Designing a minibinder for inositol 2-dehydrogenase

The target is inositol 2-dehydrogenase from Micrococcaceae, possibly a single domain of it.

Target sequence: MDLKVGIVGFGLRSSLWRHAHKPGHGSEVTVVCDLGERGRADAAEKIPTAVITEDLDVLLASGLDAVLVLTPDNQHAAVAVRTLRAGIPTFCEKPLDVTLEAADLILQTAFDTGTRLYVGHNMRTCR

Starting binder: SLSEEDEEQLIIMAFMIIKEMISQGEEISIDSSLFEGNPNVKIIDLDNPEIEKAAEEWLKELQ

This is the structural model for those sequences.
């Protein structure tokens, strides 16, 4: 019933995890990957039921329904390419990275793999 | 692969995440035309009133 959600990059946005971790109410964060010791400690405190790892391969092998890429902008391509290649529906808050080359790589990977990429469409047309 | 119901749930979750990021001062100001024509990209439309209403109801249930 609950979507099994992975988070990559926990320590940057202390409140966002709450929208994904709602056990019994549609979604549960089951794995968190963060390269930083502080981010992992924070995740372990806030989501004690989740597997906490610094190894992205552990997250990718966890049977996830979706993954949230919440890393700093300059890391989106490195993470999203791997999650898309693993066939896991991937949310990237800003799929356009610091370079057009990185953004194009993410988009090309979604196209090549057939894996869903979810992106926010903002207020540009609504000024 | 997600069912239609599961995909709808994921879209609502993502909408709420993006909305909170904007309220915290994050700028999500990108041209959606960069994603047009890619069949695997799902654009979460922040201006969709039906999604916004569903997200608001979802938030009330969690209080």
């Amino acid at each position: 019933m609950d979507l099994k959600v992975g988070i990559v990059g926990f320590g940057l946005r202390s409140s966002l995890w709450r929208h994904a971790h709602k056990p019994g109410h549609g979604s549960e964060v089951t794995v968190v990957c963060d390269l930083g010791e502080r981010g992992r400690a924070d995740a372990a405190e806030k989501i004690p039921t989740a597997v906490i790892t610094e190894d992205l391969d552990v997250l990718l092998a966890s049977g996830l329904d979706a993954v949230l890429v919440l890393t700093p902008d300059n890391q989106h391509a490195a993470v999203a390419v791997r999650t898309l290649r693993a066939g896991i529906p991937t949310f990237c808050e800003k799929p356009l990275d610091v370079t057009l080359e990185a953004a194009d790589l993410i988009l090309q990977t979604a196209f090549d793999t057939g894996t869903r990429l979810y992106v926010g469409h903002n207020m540009r047309t609504c000024r | 692969s997600l069912s239609e119901e599961d995909e709808e749930q994921l879209i609502i979750m993502a909408f709420m995440i993006i909305k909170e990021m904007i309220s915290q001062g994050e700028e999500i100001s990108i041209d959606s035309s960069l994603f047009e024509g890619n069949p695997n990209v799902k654009i979460i439309d922040l201006d969709n009133p039906e999604i916004e209403k569903a997200a608001e109801e979802w938030l009330k249930e969690l209080q």

All structures and binding effects here are model predictions, and experiments might show something different.

1. The first mutant combines Ile18→Val in the binder's first helix with Ile30→Val and Asn40→His in its loops. On the target, Ile18 touches Phe91 and Gly120, Ile30 touches Pro95, and Asn40 hydrogen-bonds to the Ala110 backbone. Predicted binding is essentially unchanged, so the starting sequence remains the working design. Val18 loses Gly120, Val30 shifts to target Leu96 and His121, and His40 trades the Ala110 hydrogen bond for contact with target Phe111. Gains and losses may cancel.

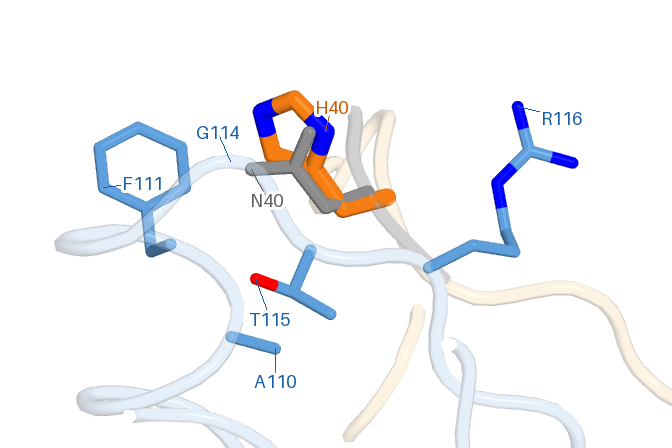
Asn40→His near target Ala110, Phe111 and Gly114, with the old side chain gray, the new one orange and target residues blue. Dashes in these pictures mark polar contacts in a single prediction; the text counts only contacts that most of the models share.

2. Asn38→Val replaces a binder loop residue that lies against target Phe111 and hydrogen-bonds to the backbone of target Leu107. The swap is computed to be neutral and is not kept. Valine retains Phe111 but cannot make the hydrogen bond, which may be dispensable or offset by a new one from binder Asn40 to the target Thr115 backbone.

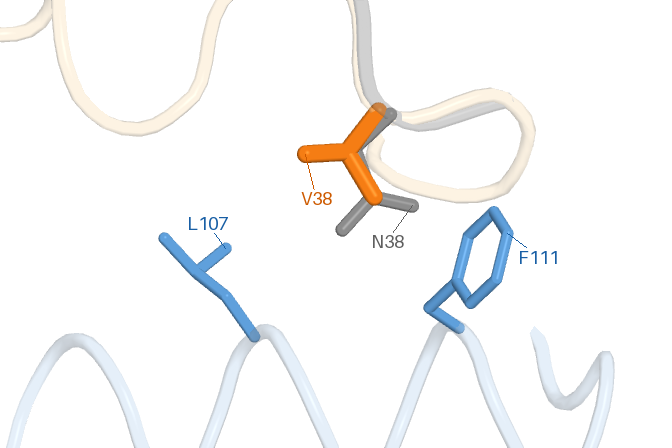
Asn38→Val beside target Leu107 and Phe111.

3. Glu20→Asp shortens a first-helix side chain that hydrogen-bonds to target Ser15 and His19 and touches target Leu16. Expected binding stays about the same, and glutamate is retained. Aspartate makes the same contacts, so either length seems to bring the carboxylate within reach.

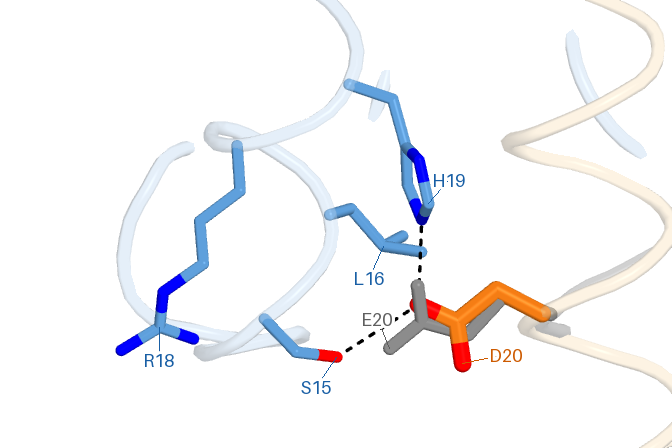
Glu20→Asp with target Ser15, Leu16 and His19.

4. Met16→Leu alters a residue in the binder's first helix that rests against target His19. This is predicted to improve binding, and the swap enters the working design. Leucine touches the same histidine, so the contacts do not explain the gain. Its lower flexibility and good fit to a helix may contribute.

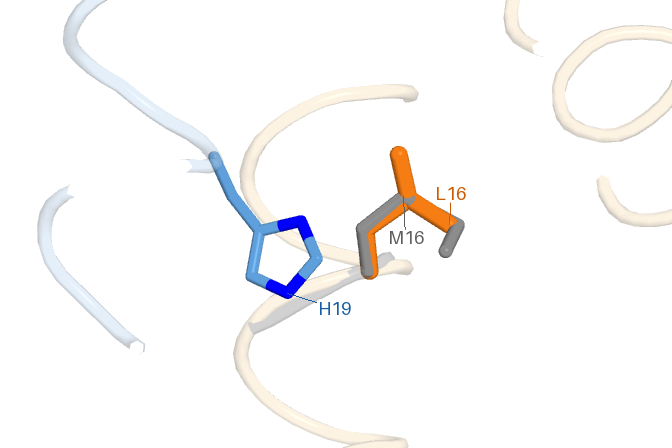
Met16→Leu next to target His19.

5. Ile28→Phe enlarges a binder loop residue in contact with target Gly120. Computed binding hardly moves, and the swap is set aside. The phenylalanine lies against target Lys94 instead, and its backbone hydrogen-bonds to target Thr125, apparently an even exchange.

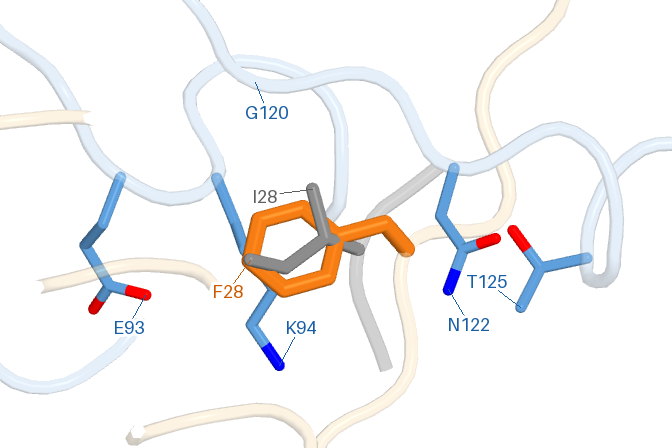
Ile28→Phe among target Lys94, Gly120 and Thr125.

6. Glu26→Ile and Ile44→Leu come together. Binder loop residue Glu26 forms a salt bridge with target Lys94, close to target Glu93, while Ile44 in the binder's strand touches target Val119 and pairs with the backbones of Val119 and His121. The mutant is expected to be a weaker binder and is dropped. Ile26 touches target Arg13, and Leu44 keeps the pairing while turning to target Phe91 and Tyr118. The lost salt bridge is a plausible cause, though the two swaps cannot be separated.

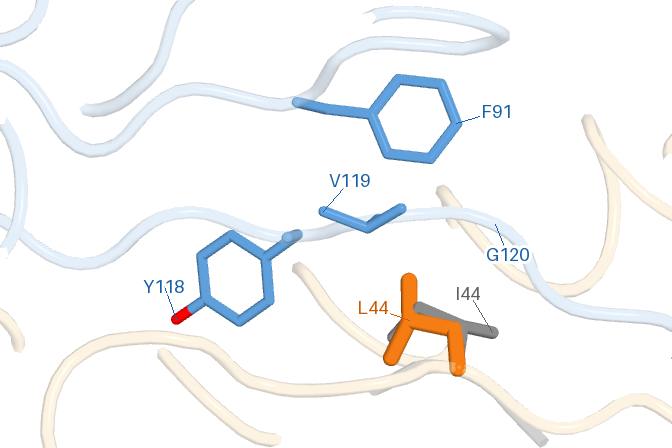
Ile44→Leu with target Phe91, Tyr118 and Val119.

7. Ile43→Phe puts a ring at a binder strand position touching target Val119 and His121. No appreciable change in binding is predicted, and isoleucine stays. The ring keeps His121 but loses Val119, suggesting that extra bulk finds nothing more to fill.

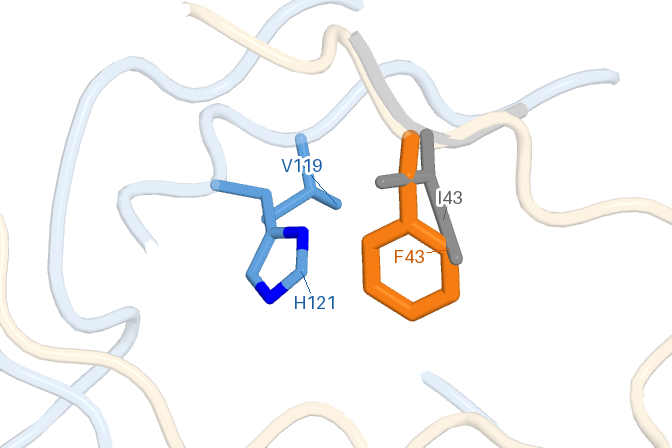
Ile43→Phe beside target Val119 and His121.

8. Ala14→Met lengthens a small first-helix residue facing target Phe91. The swap is computed to be favorable and is carried forward. Methionine reaches both Phe91 and target Tyr118, although binder Leu10 loses contact with that tyrosine. The longer nonpolar side chain probably fills space that alanine leaves open beside the rings.

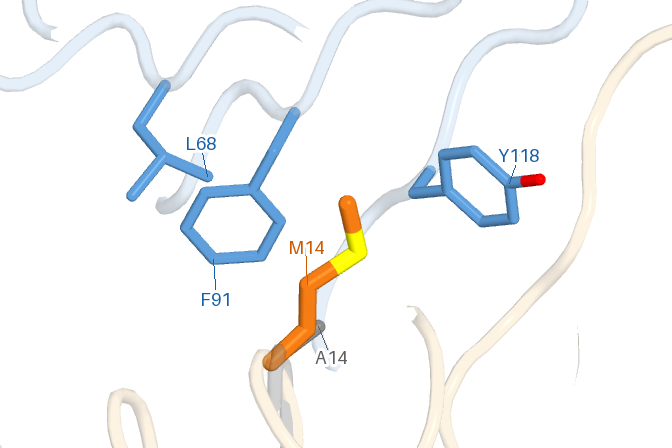
Ala14→Met among target Leu68, Phe91 and Tyr118.

9. This mutant carries Ser29→Asp and Asn38→Val in the loops and Lys42→Ile in the strand. Ser29 grazes target Leu96 and Thr125, Asn38 meets target Leu107 and Phe111, and Lys42 lies along target Arg116 and Tyr118. Predicted binding is level with the working design, so none is adopted. Asp29 has no lasting contact and Val38 only brushes Leu107, while Ile42 preserves lysine's packing and backbone pairing. The charge at binder position 42 may therefore be unnecessary.

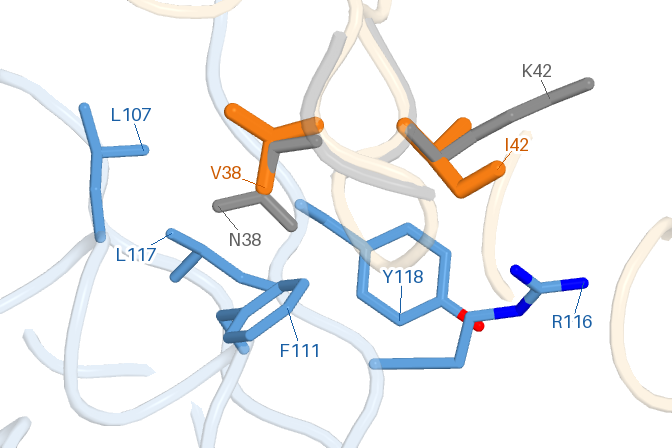
Lys42→Ile and Asn38→Val with target Leu107, Phe111, Arg116 and Tyr118.

10. Glu7→Ser in the first helix accompanies Asn38→Phe in a loop and Asp45→Asn in the strand. Glu7 makes a salt bridge with target Arg116 and a hydrogen bond to target Tyr118, Asn38 bonds to the target Leu107 backbone, and Asp45 skims target His121. The combination is predicted to impair binding and is discarded. Ser7 loses both partners, which binder Asp6 takes over. Phe38 lies on target Leu107 and Phe111 without the hydrogen bond, and Asn45 remains peripheral. Asp6 may be an imperfect substitute for Glu7, but the other swaps could also contribute.

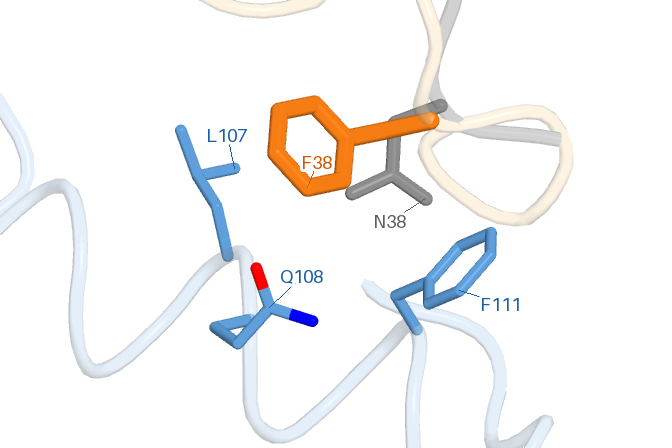
Asn38→Phe near target Leu107, Gln108 and Phe111.

11. Met13→Ile in the first helix is paired with Ser32→Lys in the second. Met13 contacts target Val5 and Ala20, whereas Ser32 scarcely reaches target His121. This mutant is expected to be a stronger binder and becomes the working design. Ile13 sits against target His19 and Ala20, and Lys32 makes fuller contact with His121. A compact hydrophobic fit, lysine's longer reach or both could account for the gain.

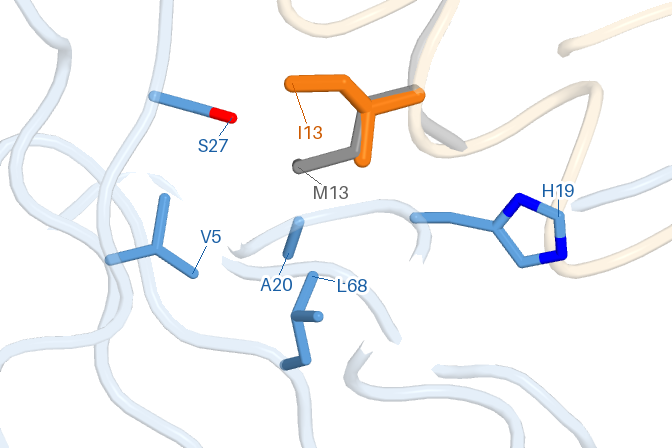
Met13→Ile among target Val5, His19 and Ala20.

12. Glu7→Leu and Gln9→His both fall in the first helix, where Glu7 engages target Arg116 and Tyr118 and Gln9 touches target Leu3. The pair is computed to be strongly unfavorable and is not kept. His9 retains Leu3 and adds target Gly26, but Leu7 only grazes glutamate's former partners. Loss of the salt bridge and hydrogen bond is the likelier explanation, although neither swap is tested alone.

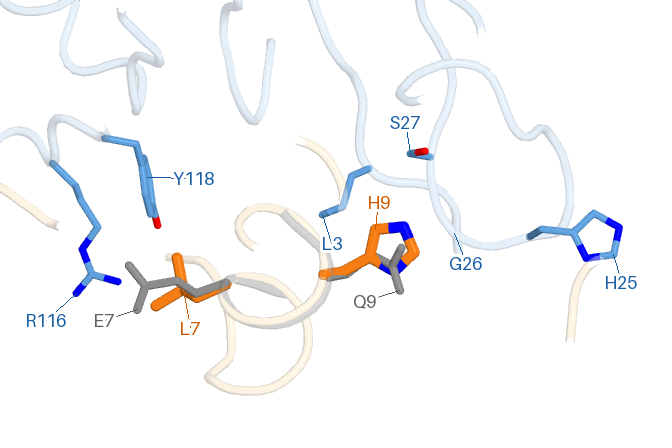
Gln9→His and Glu7→Leu with target Leu3, Gly26, Arg116 and Tyr118.

13. Met14→Ile, Ile28→Phe and Leu34→Arg span the first helix, a loop and the second helix. Met14 touches target Leu68, Phe91 and Tyr118, Ile28 meets target Gly120 and Thr125, and Leu34 brushes target Leu107. Together they are predicted to improve binding, and all three are adopted. Ile14 keeps both aromatic contacts, Phe28 lies against target Glu93 and Gly120, and Arg34 forms a salt bridge with target Asp104. That charge pair is an attractive explanation, since Phe28 alone was neutral in an earlier background, but its contribution is not isolated.

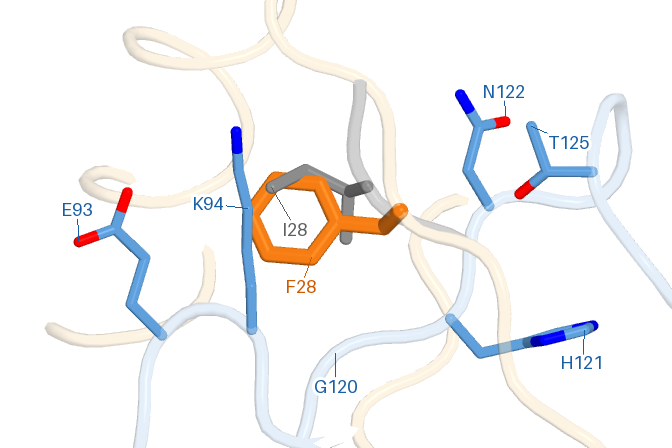
Ile28→Phe near target Glu93, Lys94 and Gly120.

14. Asp6→Glu and Ile13→Ala in the first helix join Asp31→Ser in a loop. Asp6 touches target Leu3, Ile13 touches target Ala20, and Asp31 has only a glancing contact with target Leu96. The mutant is expected to be a much weaker binder, and the working design stands. Glu6 and Ser31 behave like their predecessors, while Ala13 loses Ala20 and just reaches target His19. Reduced hydrophobic packing under the helix is a likely cause, though contacts elsewhere also slip, including binder Phe28 with target Gly120.

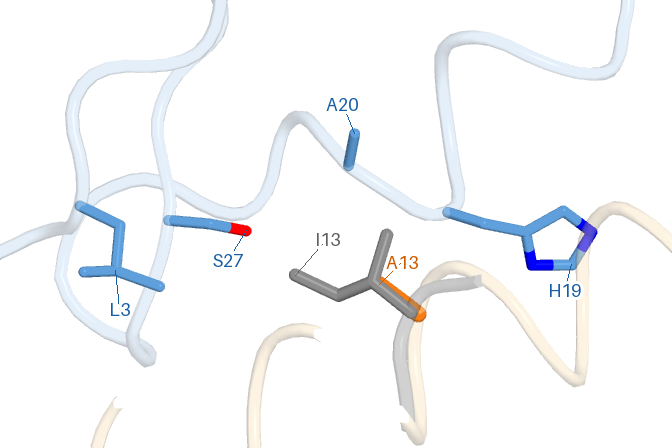
Ile13→Ala beside target His19, Ala20 and Ser27.

15. Leu2→Trp near the binder's amino terminus comes with Lys42→Asn in the strand. Leu2 contacts target Asp65 and Pro89, and Lys42 runs along target Arg116 and Tyr118. The swaps are computed to be unfavorable and are left out. Trp2 finds no new partners, while Asn42 keeps the backbone pairing and Tyr118 but loses Arg116. A short polar residue may suit this strand less well than lysine or isoleucine, though the bulky tryptophan could share responsibility.

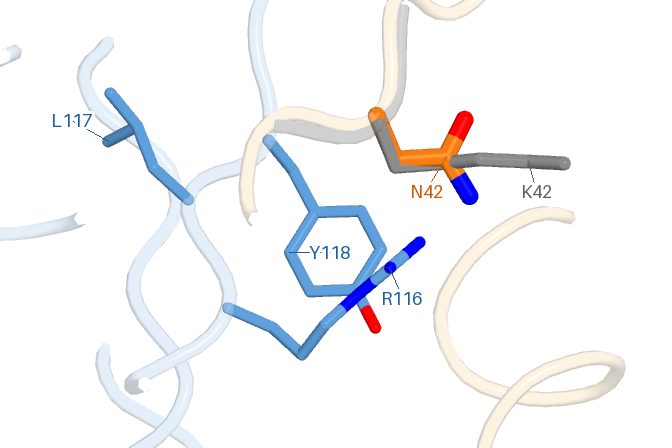
Lys42→Asn with target Arg116, Leu117 and Tyr118.

16. Phe28→Gln and Trp58→Thr replace two binder aromatics. Loop residue Phe28 touches target Glu93 and Gly120, while Trp58 in the third helix rests on target Lys22 and hydrogen-bonds to the target His25 backbone. The pair is predicted to impair binding and is dropped. Gln28 makes only a backbone hydrogen bond with target Asn122, and Thr58 has no persistent contact. Less surface is probably buried at both sites, and either could matter.

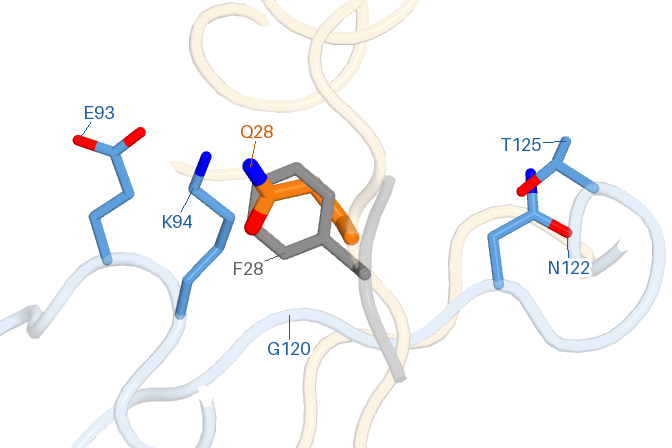
Phe28→Gln among target Glu93, Gly120 and Asn122.

17. Ile14→Pro and Glu20→Gln in the first helix are combined with Glu26→Ser in the following loop. Ile14 touches target Phe91 and Tyr118, Glu20 hydrogen-bonds to target Ser15 and His19, and Glu26 forms salt bridges with target Arg13 and Lys94. Predicted binding falls sharply, and none is retained. Gln20 keeps its hydrogen bonds, but Ser26 loses the salt bridges and Pro14 loses Tyr118. Binder Glu7 also gives up its bonds to target Arg116 and Tyr118. Proline may distort the helix, compounding the loss of charge pairing.

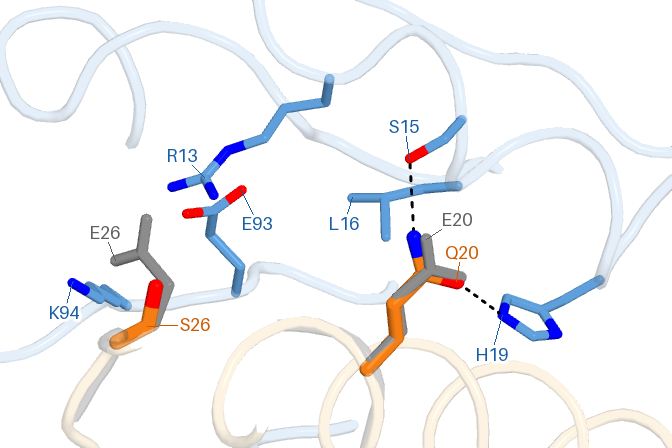
Glu20→Gln and Glu26→Ser with target Arg13, Ser15, His19 and Lys94.

18. Trp58→Tyr changes the third-helix ring that touches target Lys22 and bonds to the target His25 backbone. The swap is computed to be neutral, and tryptophan stays. Tyrosine loses Lys22 but still bonds to His25, suggesting that a smaller aromatic with a hydrogen-bond donor can serve.

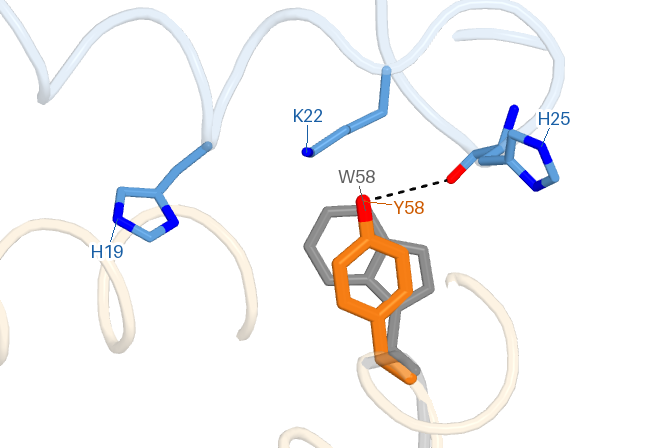
Trp58→Tyr near target His19, Lys22 and His25.

The best design is mutant 13, which is predicted to bind far better than the start. Relative to that sequence it carries Met13→Ile, Ala14→Ile, Met16→Leu, Ile28→Phe, Ser32→Lys and Leu34→Arg.

Final binder: SLSEEDEEQLIIIIFLIIKEMISQGEEFSIDKSRFEGNPNVKIIDLDNPEIEKAAEEWLKELQ

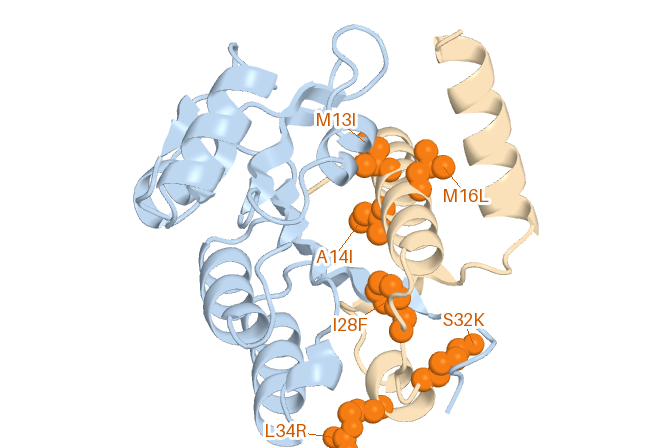
The whole final complex, with the target pale blue, the binder pale orange and side chains that differ from the start as orange spheres.

The predictions favor a binder that lays a hydrophobic helix across the target's His19, Ala20, Phe91 and Tyr118, and pairs a strand with the target backbone from Leu117 to His121. On that helix, single swaps support leucine at position 16 and a nonpolar residue larger than alanine at 14, where methionine helps alone and isoleucine works in combination. Binder Ile13, Phe28, Lys32 and Arg34 are favored only as members of groups, with Arg34 supplying a positive charge opposite target Asp104.

Around this core, the predictions favor keeping binder Glu7 against target Arg116 and Tyr118, and binder Glu26 against target Arg13 and Lys94. Binder position 20 accepts either acid, 58 accepts tryptophan or tyrosine, and 42 appears to accept lysine or isoleucine. The binder changes to avoid, all inferred from combined swaps, are removing the charge at 7 or 26, shrinking 13 to alanine, putting proline at 14, and placing smaller polar residues at 28, 42 or 58.